Biochemist: The target is a GIY-YIG nuclease family protein from Alphaproteobacteria: MNKDDRKAAITAYKERKPKAAIYAIRCTAADALWVGPTLNPDSVQNRIWFTLRFGNHPNRDLQQAWTAHGADAFAIETLELFEPDADRYLRDNQLKDRAAHWRSKLDARPV

The starting nanobody, numbered sequentially, is: QLQLVESGGGLVQAGGSLRLSCTASGFTGAMGWFRQGPGKEREFVASINGDGSTTYYADSVKGRFTISRDNAKNTLYLQMNSLKSEDTAVYYCAANELKIDDSNDDYSMTAYWGKGTRVTVSS

Predicted structure:
């Protein structure tokens, strides 16, 4: 990607409409799957990986798997990308409902 | 803004010991130490949860370094024993402040860093 393409990509990123996502974290060594929602899909991996490296992730099950198996055993993927509702109450329910749907479908744990 | 101030760095011979301190006014969350050696990226050393009951260590320092905290003094410590030349680095105190958002099963974080204290291990 040349400098002009990089500048254009940065500009488009700043002007994009908000997106929400349901993501899955997989630990292959433990055969484990966690599913959660986010309003910040482009940064969610960095936030979670940093917190897991630091050792203080609030989900004890996830943190223990990370400590036991390390970053190389972990991957993250987007299950669903959608436009969040403009109304905060409806948006928060949308996030909760979509995450619960995927957790049930995949027999996954919460993040 | 939370301010983190490290102290205790210096020059020490290999095999020696050094104790680092970090003051953090009023912070009760997880804290830790990172380091950056010459020509290397900043790497995790150790962390401790808010009440001091749970600690984590990088493999390279297990058995030699001990993290602790005294919350009455708002101070984080790193006891470094059996020092090696590869422990030479600038050591940074860090705090990871989490805010859990119950409405969407997520959290936000803010990382705070000190300016660092230099440790040099001579052979």
């Amino acid at each position: 990607m040349n400098k002009d393409d990089r500048k254009a990509a940065i500009t488009a990123y700043k002007e994009r409409k908000p997106k929400a996502a349901i993501y899955a974290i997989r630990c292959t060594a433990a055969d484990a799957l966690w599913v959660g929602p986010t309003l910040n899909p482009d940064s969610v991996q960095n936030r979670i990986w940093f917190t897991l490296r630091f050792g203080n992730h609030p989900n004890r099950d996830l943190q223990q798997a990370w400590t036991a198996h390390g970053a190389d055993a972990f991957a993250i993927e987007t299950l669903e990308l959608f436009e969040p509702d403009a109304d905060r109450y409806l948006r928060d329910n949308q996030l909760k409902d979509r995450a619960a749907h995927w957790r049930s479908k995949l027999d996954a744990r919460p993040v | 803004q939370l301010q983190l101030v490290e102290s205790g760095g210096g020059l020490v011979q290999a095999g020696g010991s050094l104790r680092l301190s970090c003051t953090a006014s009023g912070f009760t969350g997880a804290m830790g130490w990172f380091r950056q050696g010459p020509g290397k990226e900043r790497e995790f050393v150790a962390s401790i949860n808010g009440d001091g009951s749970t600690t984590y260590y990088a493999d390279s320092v297990k058995g030699r370094f001990t993290i602790s905290r005294d919350n009455a003094k708002n101070t984080l410590y790193l006891q470094m024993n059996s020092l090696k030349s590869e422990d030479t680095a600038v050591y940074y105190c860090a705090a990871n402040e989490l805010k859990i958002d119950d409405s969407n099963d997520d959290y936000s974080m803010t990382a705070y860093w000190g300016k660092g204290t230099r440790v040099t291990v001579s052979s």

Structural biologist: All structures and binding outcomes here are computed predictions, not measurements.

Biochemist: What does Ala111Val do, where the binder's alanine rests against target Phe50?

Structural biologist: The modelled interface improves greatly, and this design becomes the reference for subsequent changes. Valine meets the same ring, and its two extra methyl groups probably fill the space beside it more completely.

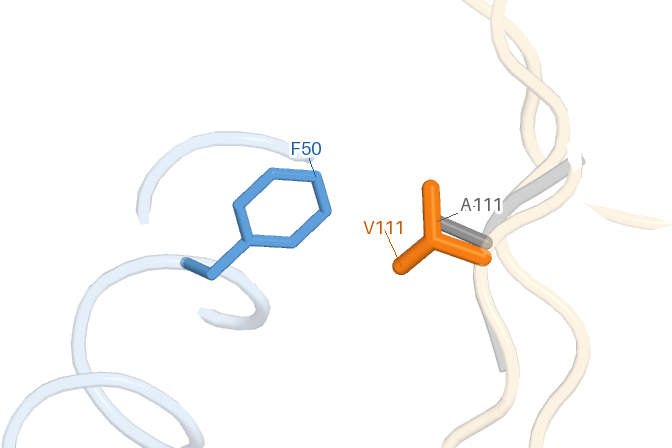
Ala111Val beside target Phe50, with the old side chain gray, the new one orange and target residues blue. These views use one predicted model apiece and draw its polar contacts as dashes; only those that persist from model to model count as bonds in the text.

Biochemist: Binder Met109 lies against target Arg47 and Phe50. How does Met109Pro fare?

Structural biologist: It ranks far worse. Proline keeps only the Arg47 contact, and binder Tyr107 loses its hydrogen bond to target Thr51. Proline's short reach and constrained backbone may both contribute.

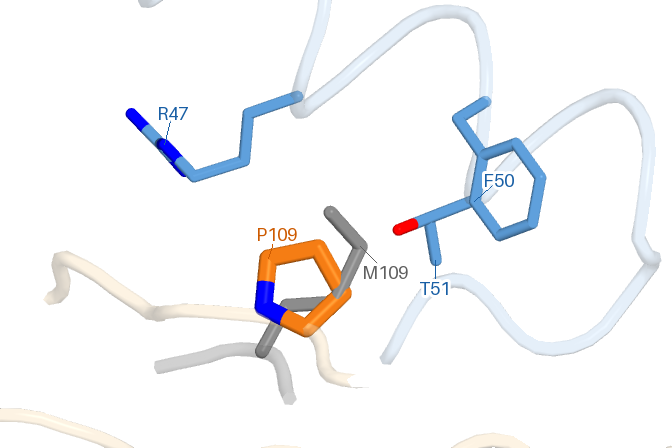
Met109Pro with target Arg47, Phe50 and Thr51.

Biochemist: And Leu98Ile, where leucine touches target Thr51, Asn56 and Pro58?

Structural biologist: The predicted effect is neutral, so leucine stays. Isoleucine gives up Asn56, and binder Tyr107 leaves Pro58. New hydrogen bonds, from binder Asn96 to target Thr51 and from the binder's Asp102 backbone to target Lys96, may compensate.

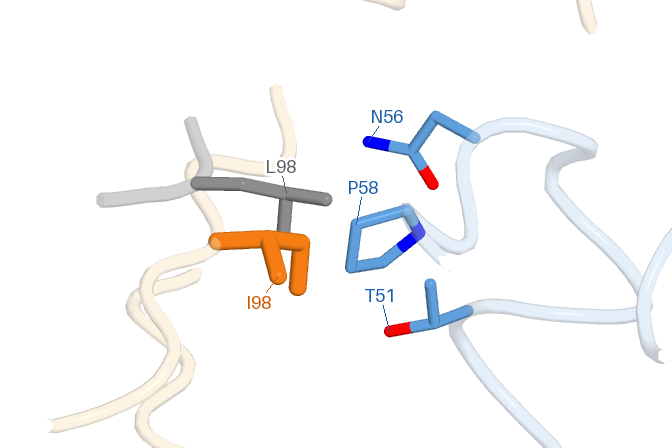
Leu98Ile with target Thr51, Asn56 and Pro58.

Biochemist: Binder Tyr107 contacts target Arg47, Thr51, His57 and Pro58, hydrogen bonding to the first two. What about Tyr107Asp?

Structural biologist: That change is expected to hurt. Aspartate only grazes Arg47. A negative charge near arginine apparently cannot replace a broad ring and a hydroxyl that reach across this patch.

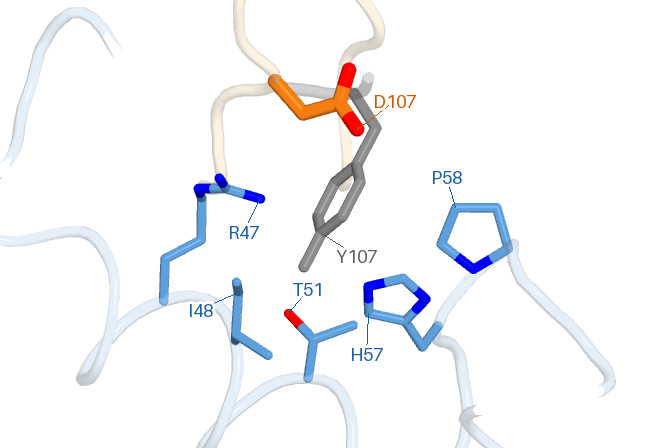
Tyr107Asp with target Arg47, Thr51, His57 and Pro58.

Biochemist: What happens with Ala94Lys, at an alanine that sits against target Phe54?

Structural biologist: The design is far inferior by the score. It yields no reliable binding pose, so its contacts are unknown. My inference is that a long, charged side chain fits poorly where a methyl group meets an aromatic ring.

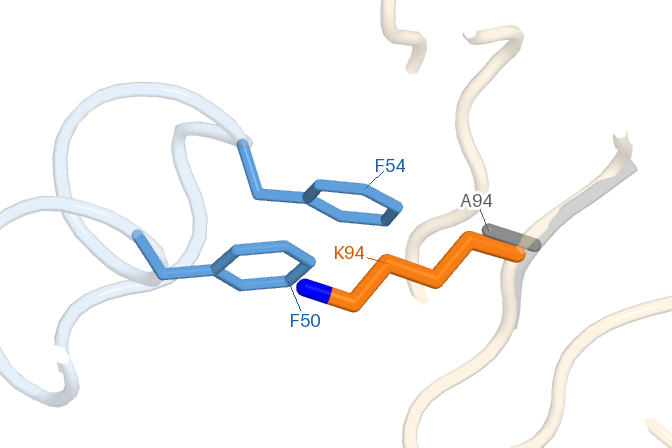
Ala94Lys laid onto the reference pose, with target Phe50 and Phe54.

Biochemist: Binder Ile100 leans on target Pro58. How does Ile100Leu compare?

Structural biologist: It ranks about the same, and isoleucine stays. Leucine also reaches Pro58, suggesting that either hydrophobic shape serves. Elsewhere, a hydrogen bond from binder Tyr56 to target Thr67 disappears at no evident cost.

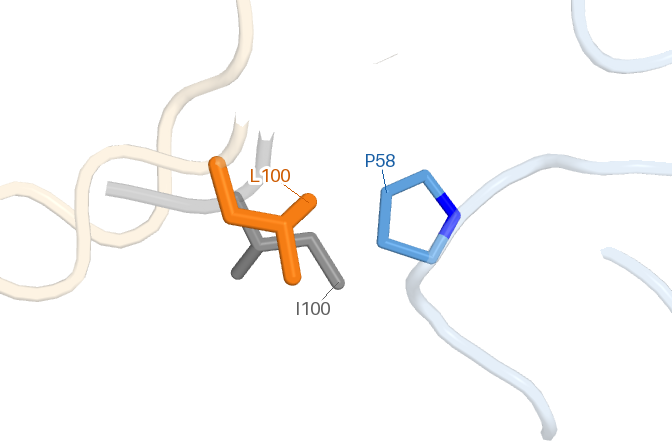
Ile100Leu beside target Pro58.

Biochemist: In the reference, binder Asp105 hydrogen bonds to target Thr38 and Asn40 and, through its backbone, Arg47. What does Asp105Asn do?

Structural biologist: The ranking hardly moves, so aspartate remains. Asparagine merely brushes target Val111. Binder Tyr56 also loses its bond to target Thr67, and binder Asn96 its backbone bond to target Asn56. The contacts don't explain why these losses are tolerated.

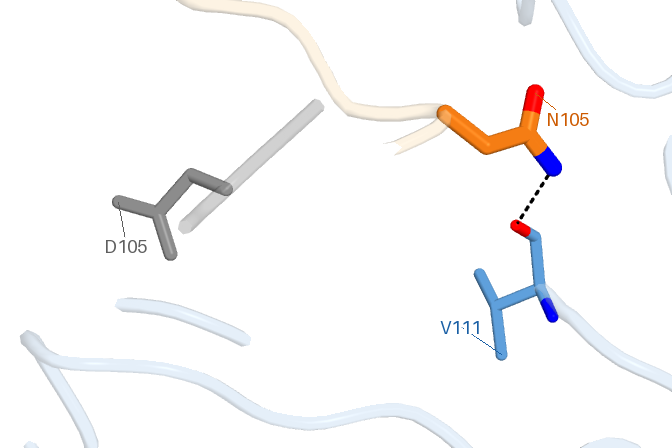
Asp105Asn near target Val111, with the reference binder laid onto the new pose.

Biochemist: And Met31Gly, where methionine makes only glancing contact with target Phe54?

Structural biologist: The predicted effect is negative. Glycine is similarly peripheral, and binder Asn96 even gains contact with target Asn56, so the interface offers no clear cause. Methionine may support the nanobody's own structure.

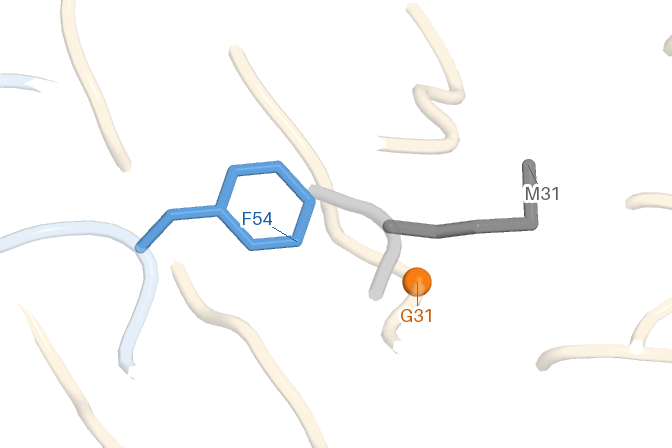
Met31Gly near target Phe54.

Biochemist: Binder Asn104 touches Leu95 on a target helix. What comes of Asn104Ile?

Structural biologist: It ranks better and becomes the reference. Isoleucine contacts both Leu95 and target Asp92, while binder Ser103 gains a hydrogen bond to Asp92 and binder Tyr56 loses its bond to target Thr67. A nonpolar side chain plausibly suits the leucine better than an amide does.

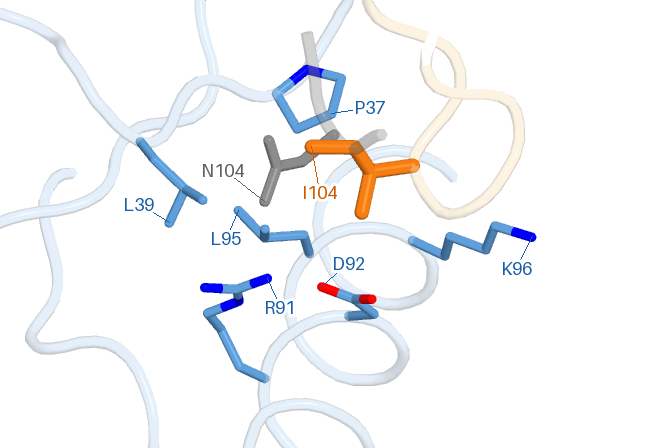
Asn104Ile among target Leu39, Asp92, Leu95 and Lys96.

Biochemist: What about Met109Phe, replacing the methionine against target Arg47 and Phe50?

Structural biologist: The modelled interface deteriorates sharply. Phenylalanine touches both residues, but binder Ile100 comes away from target Pro58. Taken with proline, this suggests that the site favors methionine's long, flexible chain over a rigid ring.

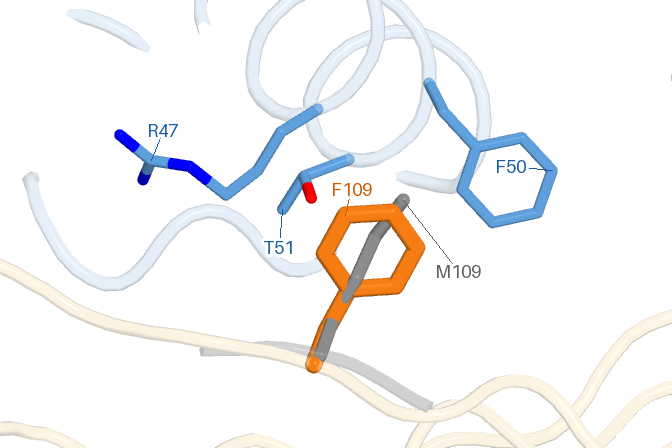
Met109Phe with target Arg47, Phe50 and Thr51.

Biochemist: Binder Ile104 now rests on target Asp92 and Leu95. How does Ile104His do?

Structural biologist: It is inferior by the score. Histidine keeps both contacts, reaches target Leu39 and hydrogen bonds to Asp92, while binder Ser103 loses its own bond there. One bond is thus traded for another, and a polar ring probably suits Leu95 less well.

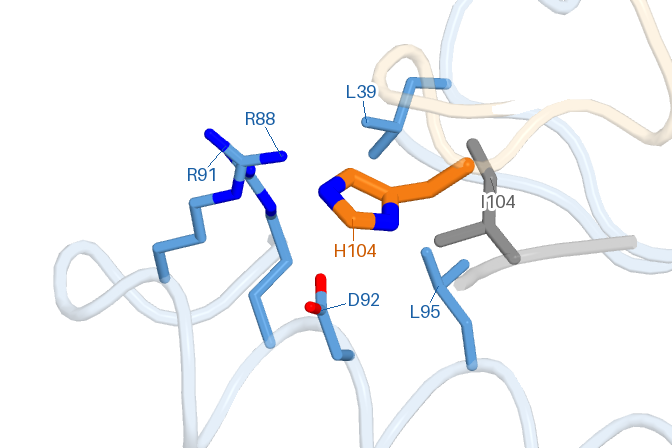
Ile104His with target Leu39, Asp92 and Leu95, the reference binder laid onto the new pose.

Biochemist: And Tyr56Leu, where the binder's tyrosine lies over target Gly55 and Thr67?

Structural biologist: It is expected to make little difference, so tyrosine stays. Leucine scarcely reaches either residue, which suggests that these contacts contribute little.

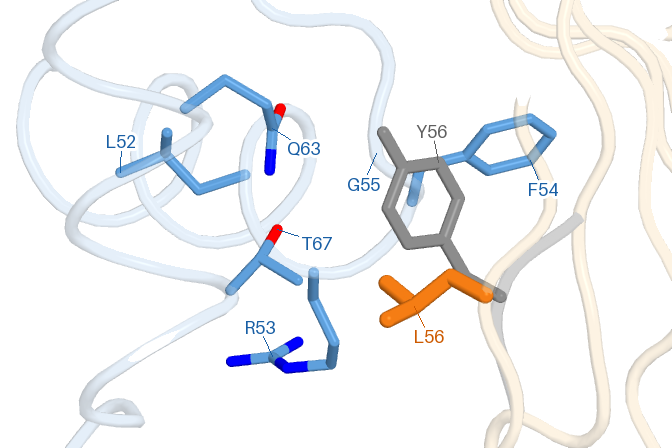
Tyr56Leu with target Phe54, Gly55, Gln63 and Thr67.

Biochemist: Binder Ser103 has that hydrogen bond to target Asp92. What does Ser103Tyr do?

Structural biologist: The predicted effect is positive, making this the reference. Tyrosine lies along target Asp92, Asn93 and Lys96 and hydrogen bonds to Asn93. Wider coverage of the helix seems to outweigh both the lost serine bond and a new approach of like charges, binder Asp101 and target Asp92.

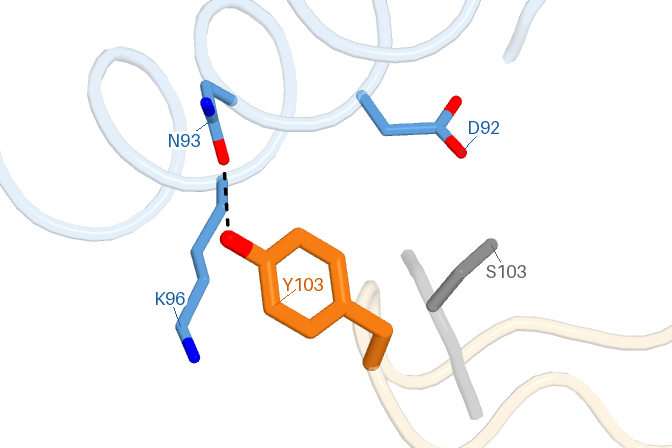
Ser103Tyr with target Asp92, Asn93 and Lys96.

Biochemist: Binder Ala30 meets target Phe54 and Asn56. How does Ala30Phe rank?

Structural biologist: About level with the reference, which keeps alanine. Phenylalanine holds both contacts and adds target Gly55. There appears to be room for a ring, but little to gain from it.

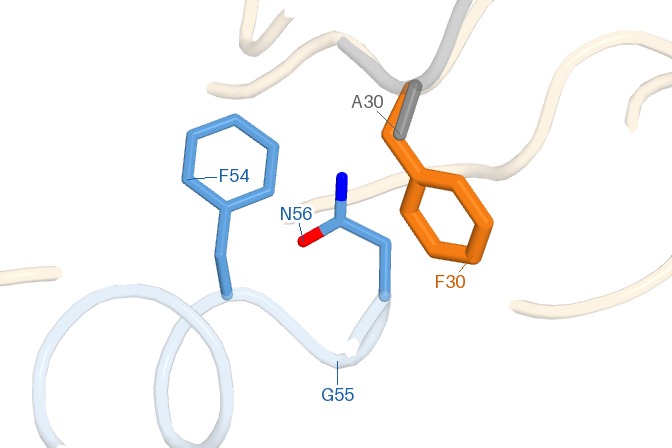
Ala30Phe with target Phe54, Gly55 and Asn56.

Biochemist: And Ala30Asp, at the same alanine beside target Phe54 and Asn56?

Structural biologist: Again the predicted effect is neutral, and alanine stays. Aspartate leaves Phe54 and hydrogen bonds to Asn56, while binder Asn96 loses its packing and backbone bond with that asparagine. The gain and losses may cancel.

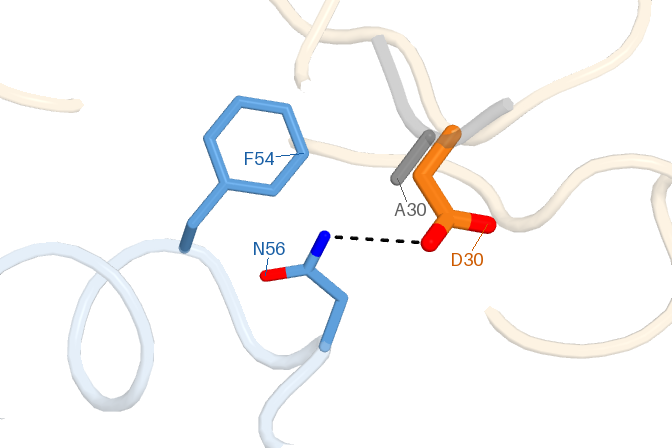
Ala30Asp with target Phe54 and Asn56.

Biochemist: Binder Gly32 is just within reach of target Phe54. What about Gly32Val?

Structural biologist: It is expected to hurt badly. Valine presses against Phe54, but binder Ser47 loses both its contact with that residue and its hydrogen bond to the Phe54 backbone. Binder Phe34 also parts from target Phe50. Glycine probably leaves space that Phe54 needs to seat properly.

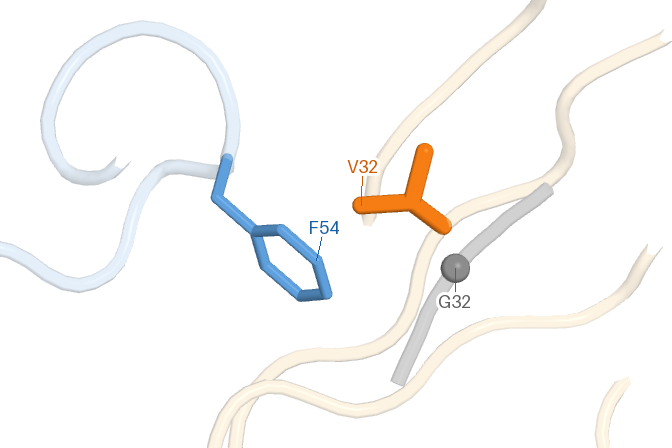
Gly32Val beside target Phe54.

Biochemist: What does Ile104Trp do, replacing the isoleucine on target Asp92 and Leu95?

Structural biologist: The design ranks much worse. Tryptophan keeps Asp92 but exchanges Leu95 for target Lys96. Binder Tyr103 loses contact with Asp92, and binder Asp101 is no longer near that like charge. The bulky ring likely disturbs packing along the helix, outweighing any relief from repulsion.

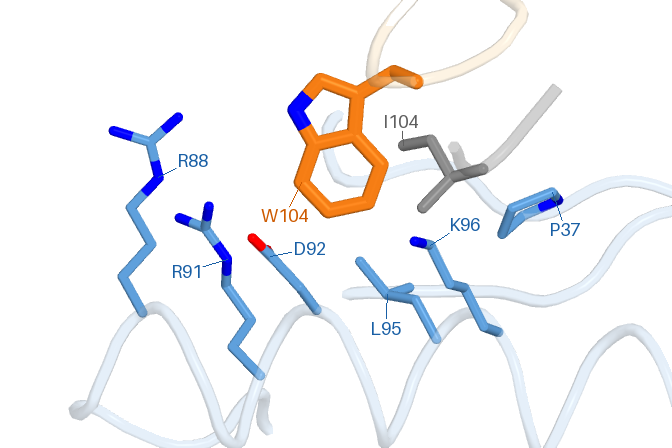
Ile104Trp among target Arg91, Asp92, Leu95 and Lys96.

Biochemist: Which design is best overall?

Structural biologist: The one combining Ala111Val, Asn104Ile and Ser103Tyr. It is far superior to the start by the score, and its interface is predicted with confidence: QLQLVESGGGLVQAGGSLRLSCTASGFTGAMGWFRQGPGKEREFVASINGDGSTTYYADSVKGRFTISRDNAKNTLYLQMNSLKSEDTAVYYCAANELKIDDYIDDYSMTVYWGKGTRVTVSS

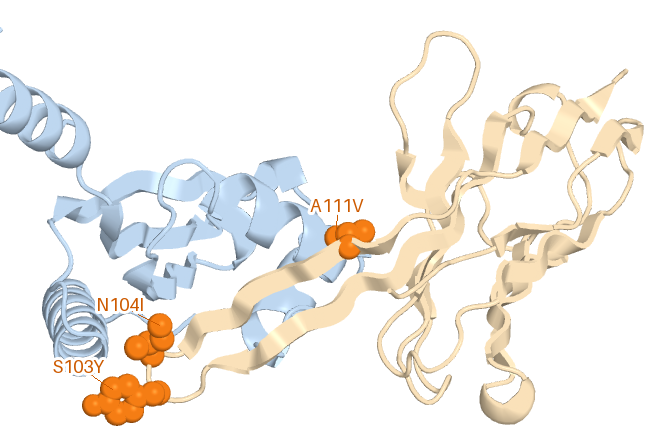
The final complex, with the target pale blue, the binder pale orange and side chains that differ from the start as orange spheres.

Biochemist: So what does this target want from a binder?

Structural biologist: The predictions favor a close nonpolar fit around target Phe50 and Phe54. Binder Val111, Met109, Trp113 and Phe34 surround Phe50. Phe54 appears to need small binder residues at 32 and 94, with binder Ser47 bonding to its backbone.

Nearby, they favor tyrosine at binder 107, spanning target Arg47, Thr51, His57 and Pro58, and leucine or isoleucine at binder 98 and 100. Binder Asp106 forms a salt bridge with target Arg47, and binder Asn96 hydrogen bonds to target Asn56, though no change tests either directly. Against the target helix bearing Asp92 and Leu95, the preferred binder pair is Tyr103 and Ile104.

Binder positions 30, 56 and 105 tolerate the replacements tried. The predictions argue against bulk at 32, a long charged chain at 94, glycine at 31, aspartate at 107, and rings at 104 or 109. Added size seems to pay only where it leaves the neighboring packing in place.